# Side-chain swaps in a minibinder for bacterial ferredoxin

The target is a bacterial ferredoxin: MKQHTVIKVWVDTDVCLAHYLCVHEAPRVFEEREGAVSVHIKPEADTQLLRDESENLFWAAAICPVSAIKLKLDTGEVIDGDSEIIKQFIACQRRT

The starting binder is: GNYANMSAAEIDAMVERARRRVRAAIRRNGLSSADALDFLDASLDGSRPKLVVKRPDPALARLPDEKLDRFIDRLMLLIERRRARALQ

This is the structural model for those sequences.
Amino acid sequence: MKQHTVIKVWVDTDVCLAHYLCVHEAPRVFEEREGAVSVHIKPEADTQLLRDESENLFWAAAICPVSAIKLKLDTGEVIDGDSEIIKQFIACQRRT
Amino acid sequence: GNYANMSAAEIDAMVERARRRVRAAIRRNGLSSADALDFLDASLDGSRPKLVVKRPDPALARLPDEKLDRFIDRLMLLIERRRARALQ
């Protein structure tokens, strides 16, 4: 299956409940900060890092139970854990 | 756990029992995501899980049923992924 490239990521802080499951999947991109009520994106997560971490970012979006992780793909599409492309990604990964 | 001798139906029943247990533990005790993950993982490994509440966090306990069920589905996904990596 062709893998999409992530060019932008952000956290919907109105939705995020600070479960930190995304940190488990993409620790180079997400971090827990002391006293915060939501997860944060590391300042070193530039465009090149996001491209390199695209598979882990798909997992981060997939694992977030409230779909707070939003990804912009190289196609211009914005996706989250509720998106069909994430469902297809999970299904493909379970077959390997 | 001794999963090699279990039918698909037996595995499914064990999984559903583990899911019900973690759901109840979340609702009753306000488990954090990390505590819920550990509890579910232990329940799936065939052990008798000891309920450990390292840092209570009622956010999961307050989720609507549909969102809580989705959270548990995501925990299952994470555990499956971790176990698959361990076999590499």

Every structure and outcome here is computed; none is measured.

## The binder's third helix

Is R74V predicted to weaken or strengthen the binder's association with the target? Strengthen it. The starting design has no reliable pose, whereas V74, in helix 3, nestles against target W59, A62, I63 and I90. A small nonpolar side chain plausibly suits this greasy patch. The variant becomes the reference, the design to beat.

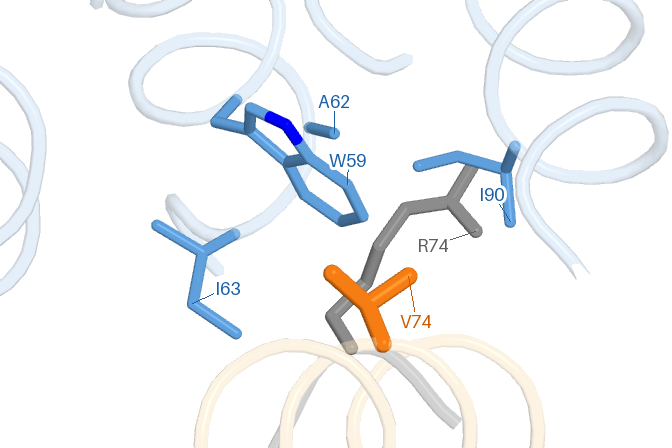
R74V by target W59, A62, I63 and I90, old binder overlaid on the new pose (old side chain gray, new orange, target blue). Throughout, dashed lines are the polar contacts of just the one model drawn; the text counts only contacts that most of the models share.

True or false: R81T with R82M strengthens predicted binding. False; it gets much weaker, and no convincing pose remains. In the reference, binder R81 forms salt bridges with target E25 and E55, hydrogen-bonds to N56 and rests on W59. Binder R82 touches target H24 and also pairs with E25. Removing both positive charges beside these acids is the likely cost, though their shares are unknown.

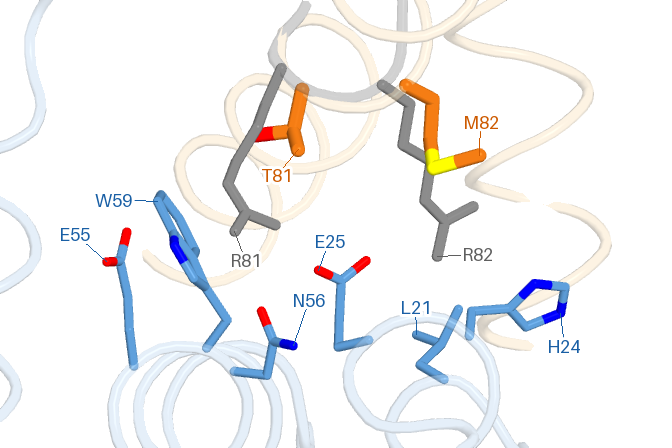
R81T and R82M on the earlier pose, near target H24, E25, E55 and W59.

Is predicted binding lost with P64F? Yes, it declines. Binder P64, in helix 3, has no lasting contact to lose, yet the variant cannot be placed reliably. The contacts offer no explanation.

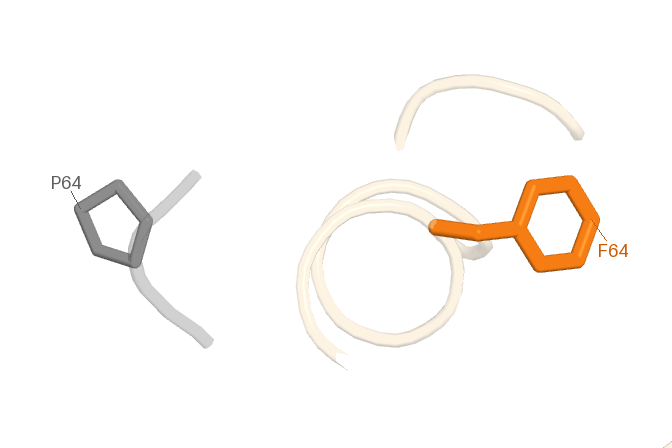
P64F on the earlier pose, with no target residue close enough to draw.

True or false: relative to the reference, E66K would favor binding in the model. False; it is about the same. Neither side chain holds a contact from this helix 3 position, which may be why reversing the charge matters little. The swap is not kept.

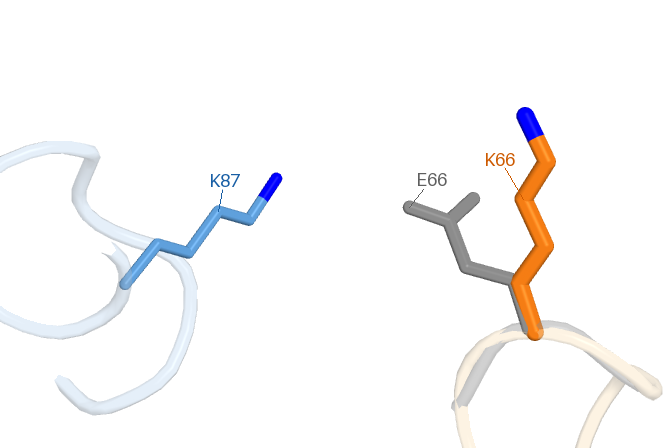
E66K with target K87.

Is P49R with P64F worth synthesizing for tighter binding? Likely yes: predicted binding improves greatly, and this becomes the reference. Binder F64 now lies against target L17, H19, P65 and V66, a largely nonpolar surface suited to an aromatic ring. The pose shifts: binder S33 leaves target H19 and L21, binder F39 meets target L21 and H24, and binder S43 bonds to the target's H19 backbone.

Position 49, in helix 2, makes no steady contact before or after. Since P64F alone does worse, R49 evidently matters, perhaps because removing proline lets that helix adjust.

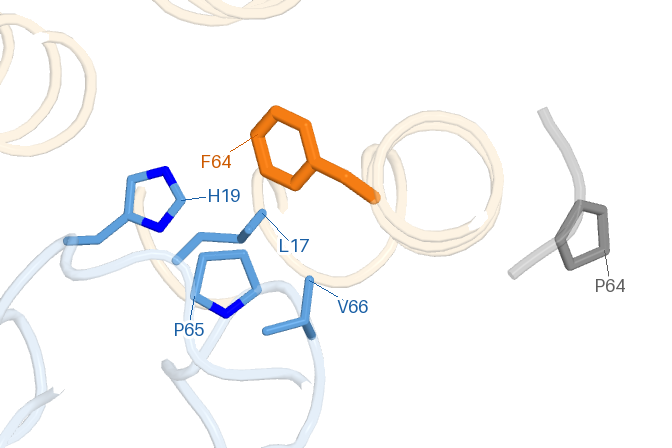
P64F against target L17, H19, P65 and V66, old binder overlaid on the new pose.

Does L78E weaken or strengthen the modelled association? It weakens it sharply. Binder L78, in helix 3, sits against target E25, W59 and I63. Glutamate keeps only the I63 packing and brings its negative charge close to E25, so repulsion probably compounds the lost nonpolar contact.

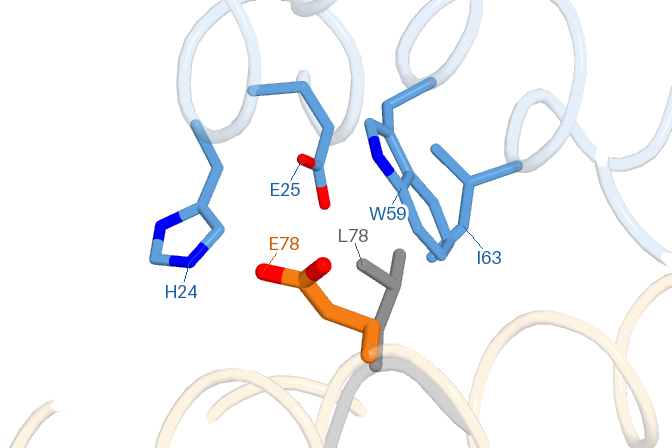
L78E among target H24, E25, W59 and I63.

True or false: F64S strengthens computed binding. False; it gets far weaker. Serine retains none of the ring's contacts with target L17, H19, P65 and V66. The pose shifts, with binder S33 returning to the target and F39 and S43 letting go. R49 is still present, so the earlier gain appears to need the phenylalanine too.

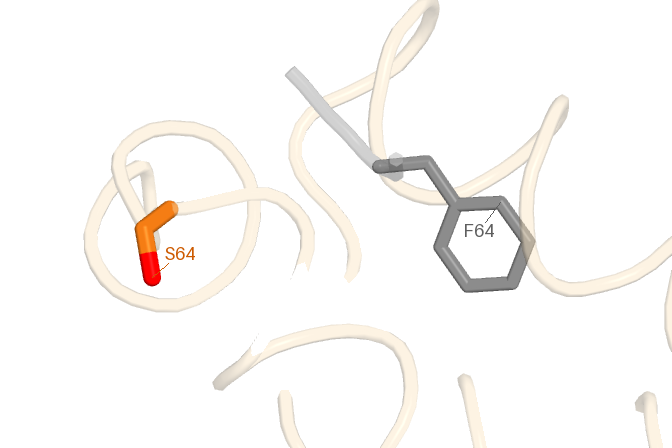
F64S, old binder overlaid on the new pose, with no target residue close enough to draw.

## The second helix and the target's loops

Is predicted binding lost with S47D? Yes, it falls steeply, leaving no dependable pose. Binder S47 hydrogen-bonds to the backbone of target L17 and touches H19. Aspartate is charged and normally cannot donate a hydrogen bond, which may suit this close approach poorly.

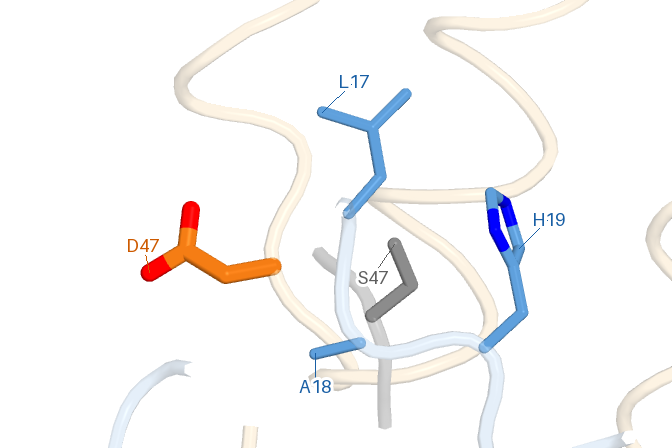
S47D on the earlier pose, beside target L17, A18 and H19.

True or false: relative to the reference, K54M would favor binding in the model. False; it would strongly disfavor it. Binder K54 hydrogen-bonds to target S38 and the backbones of T13 and C16, and leans on V37. Methionine has similar reach but only grazes V37, suggesting that lysine's charged, hydrogen-donating tip is what counts.

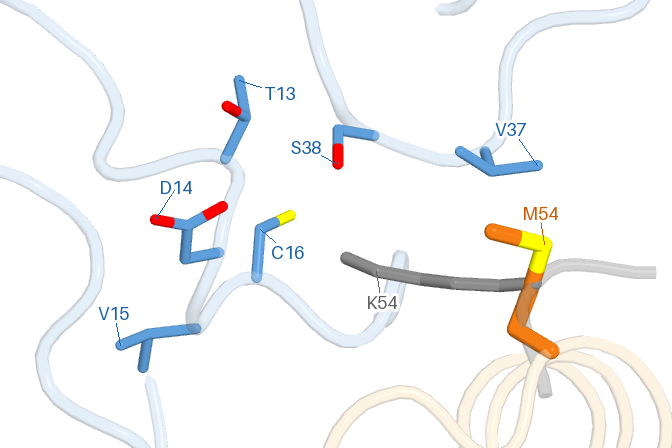
K54M near target T13, C16, V37 and S38.

Is V53N with K54Y worth synthesizing for tighter binding? No, it is predicted to bind much worse. Both binder positions touch target V37 in the reference. Polar N53 loses that contact, while Y54 keeps it but makes none of lysine's hydrogen bonds. Either loss could contribute.

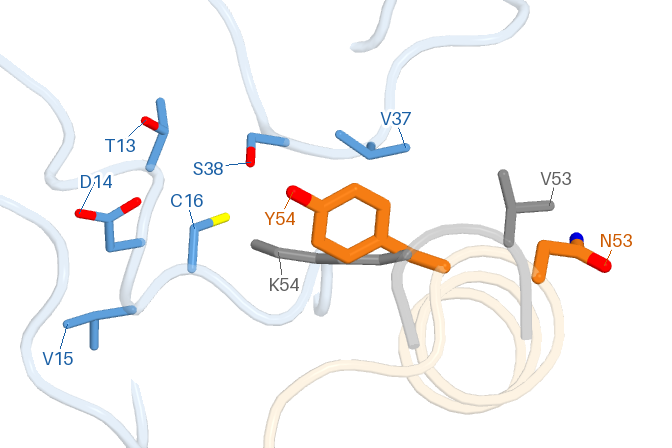
V53N and K54Y near target T13, C16, V37 and S38.

Does K50Q weaken or strengthen the predicted association? It weakens it greatly. Binder K50 lies along target A18, Y20 and V37, forms a salt bridge with E32 and bonds to the A36 backbone. Shorter, neutral glutamine merely touches target L17 and V37, and binder S47, V53 and F64 each lose a contact. Lysine's reach and charge seem to steady the region.

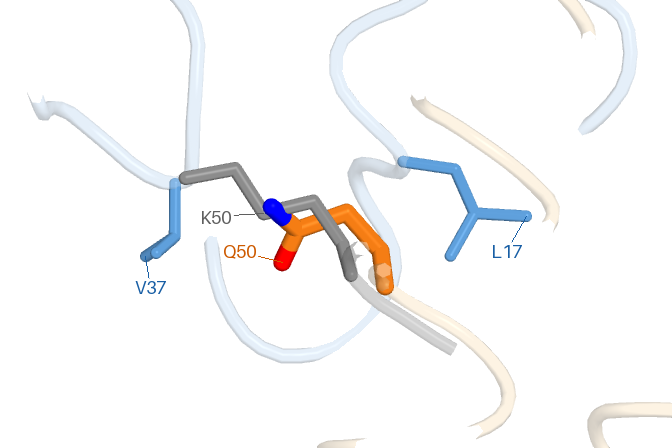
K50Q by target L17 and V37, old binder overlaid on the new pose.

True or false: R21A with K50E strengthens modelled binding. False; it drops drastically, and no pose is trustworthy. Binder R21, in helix 1, has no steady target contact. A negative charge replacing the partner of target E32 is the likelier culprit, though this round cannot separate the swaps.

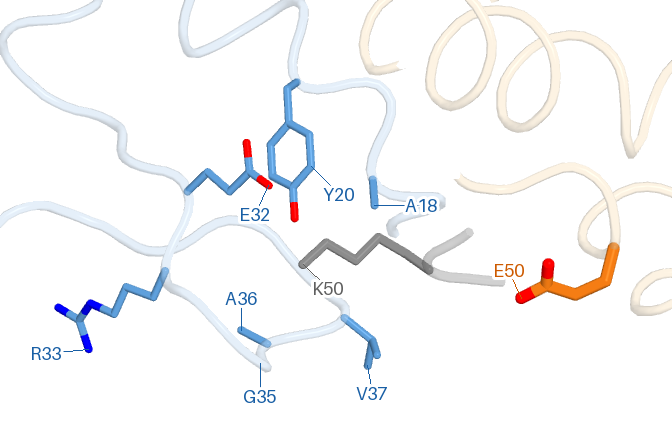
K50E on the earlier pose, near target Y20, E32, A36 and V37.

Is predicted binding lost with S47T and K54A? Yes, it declines heavily. Binder T47 still touches target H19 but now hydrogen-bonds to it instead of the L17 backbone. Binder A54, apparently too short, loses all of lysine's contacts, and binder K50 and V53 come off target V37. Neither swap is tested alone.

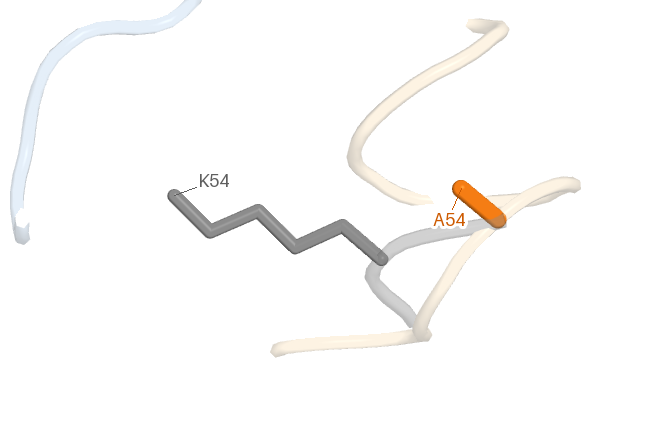
K54A, old binder overlaid on the new pose, with no target residue close enough to draw.

## Across both contact helices

True or false: relative to the reference, K54R with L78I would favor binding in the model. False; it would disfavor it markedly. Binder I78 keeps leucine's partners, target E25, W59 and I63. Binder R54 bonds to the backbones of target D14 and C16 but misses T13, V37 and S38, and binder K50 loses its salt bridge. Positive charge alone may not suffice at 54, though I78 could share the blame.

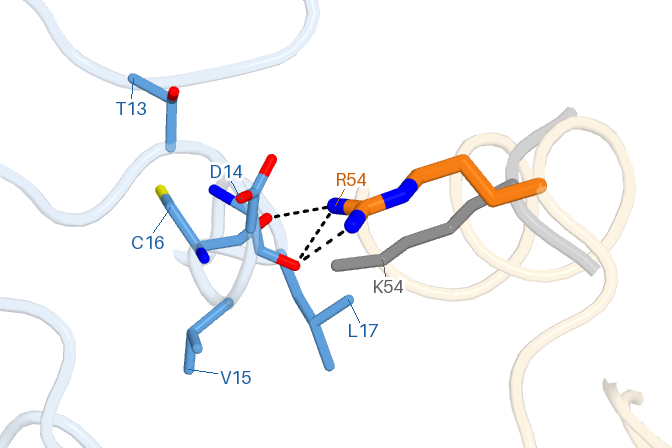
K54R near target T13, D14 and C16, old binder overlaid on the new pose.

Is F71H with L77I worth synthesizing for tighter binding? No, it is expected to bind far worse. In helix 3, binder I77 retains leucine's contacts with target W59 and R94. Binder F71 covers target L21, I63 and P65; histidine gives up L21, touches C64 and adds backbone hydrogen bonds from A62 to C64. Those bonds may be poor compensation for putting a polar ring on a nonpolar patch, but the two effects are entangled.

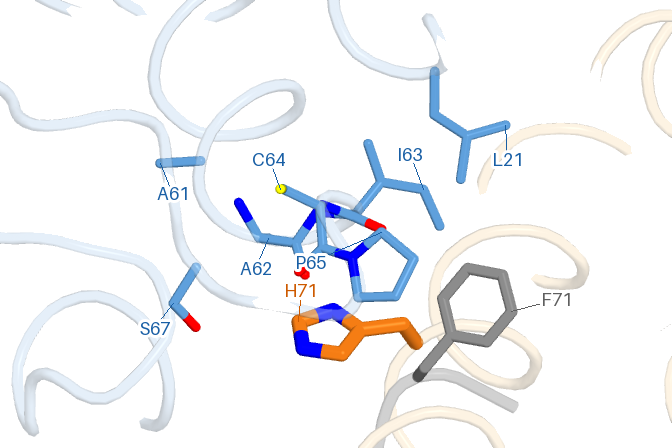
F71H among target L21, A62, I63, C64 and P65.

Does V74R weaken or strengthen the predicted association? It strengthens it greatly, and this reversal of the first round becomes the reference. Of valine's partners, target W59, A62, I63 and I90, arginine packs only against I63, but it bonds to the A62 backbone, despite a like charge nearby in target R94.

The pose shifts again: binder R49 reaches target V37, and binder S47 gains a backbone-to-backbone bond with target L17. With R49 and F64 present, arginine apparently supports an arrangement that the starting design cannot settle into.

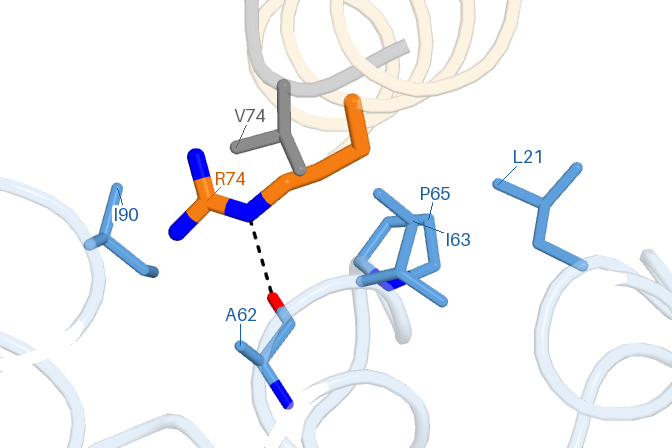
V74R near target A62, I63, P65 and I90, old binder overlaid on the new pose.

True or false: D73G strengthens predicted binding. False; it is essentially unchanged, and the reference stays. Glycine loses the salt bridge between binder D73 and target R94. However, binder R74 no longer sits near R94, and binder R70 gains a hydrogen bond to target S67, so the changes may cancel.

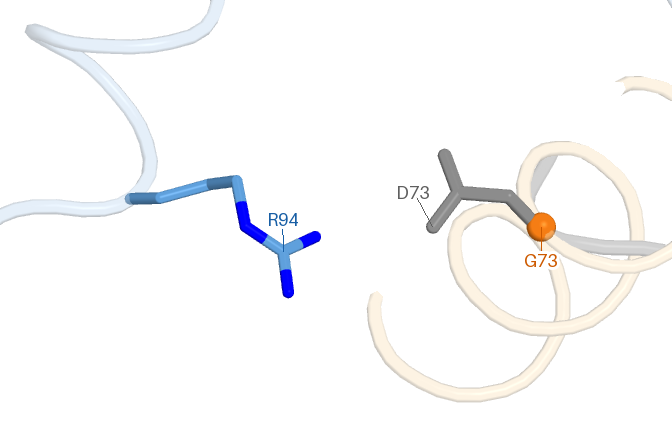
D73G with target R94.

## What this ferredoxin wants from a binder

The best design carries only P49R and P64F and is predicted to bind far better than the start: GNYANMSAAEIDAMVERARRRVRAAIRRNGLSSADALDFLDASLDGSRRKLVVKRPDPALARLFDEKLDRFIDRLMLLIERRRARALQ

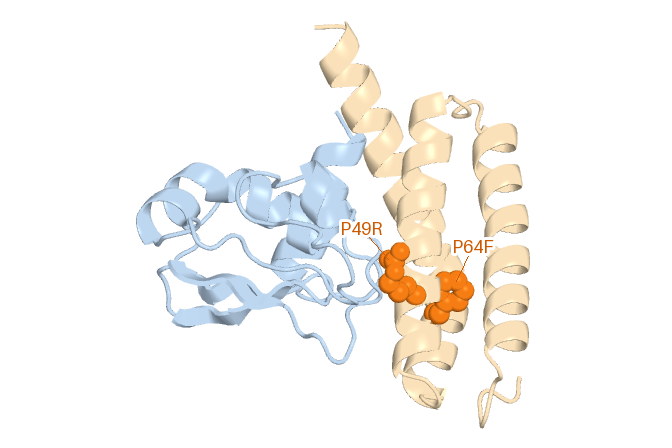
The final complex, target pale blue and binder pale orange, with side chains that differ from the start as orange spheres.

On helix 3, the predictions favor nonpolar side chains: F64 on target L17, F71 on target H19, L21 and P65, and L77 and L78 around target W59 and I63. Arginines add polar links, with binder R81 pairing with target E25, R70 with target D82, and R74 bonding to the target's A62 backbone. The preference for R74 and F64 depends on the other swaps present.

On helix 2, they favor small, neutral S47 at the target's L17 backbone, R49 and V53 against target V37, and lysines at 50 and 54. In the final pose, binder K50 takes over the bonds to target T13, C16 and S38, so the evidence for K54 comes from the earlier pose.

The predictions disfavor acids at binder positions 47 and 78, serine at 64, replacing either lysine, and removing R81 and R82 together. Binder positions 66 and 73 appear tolerant of the swaps tried.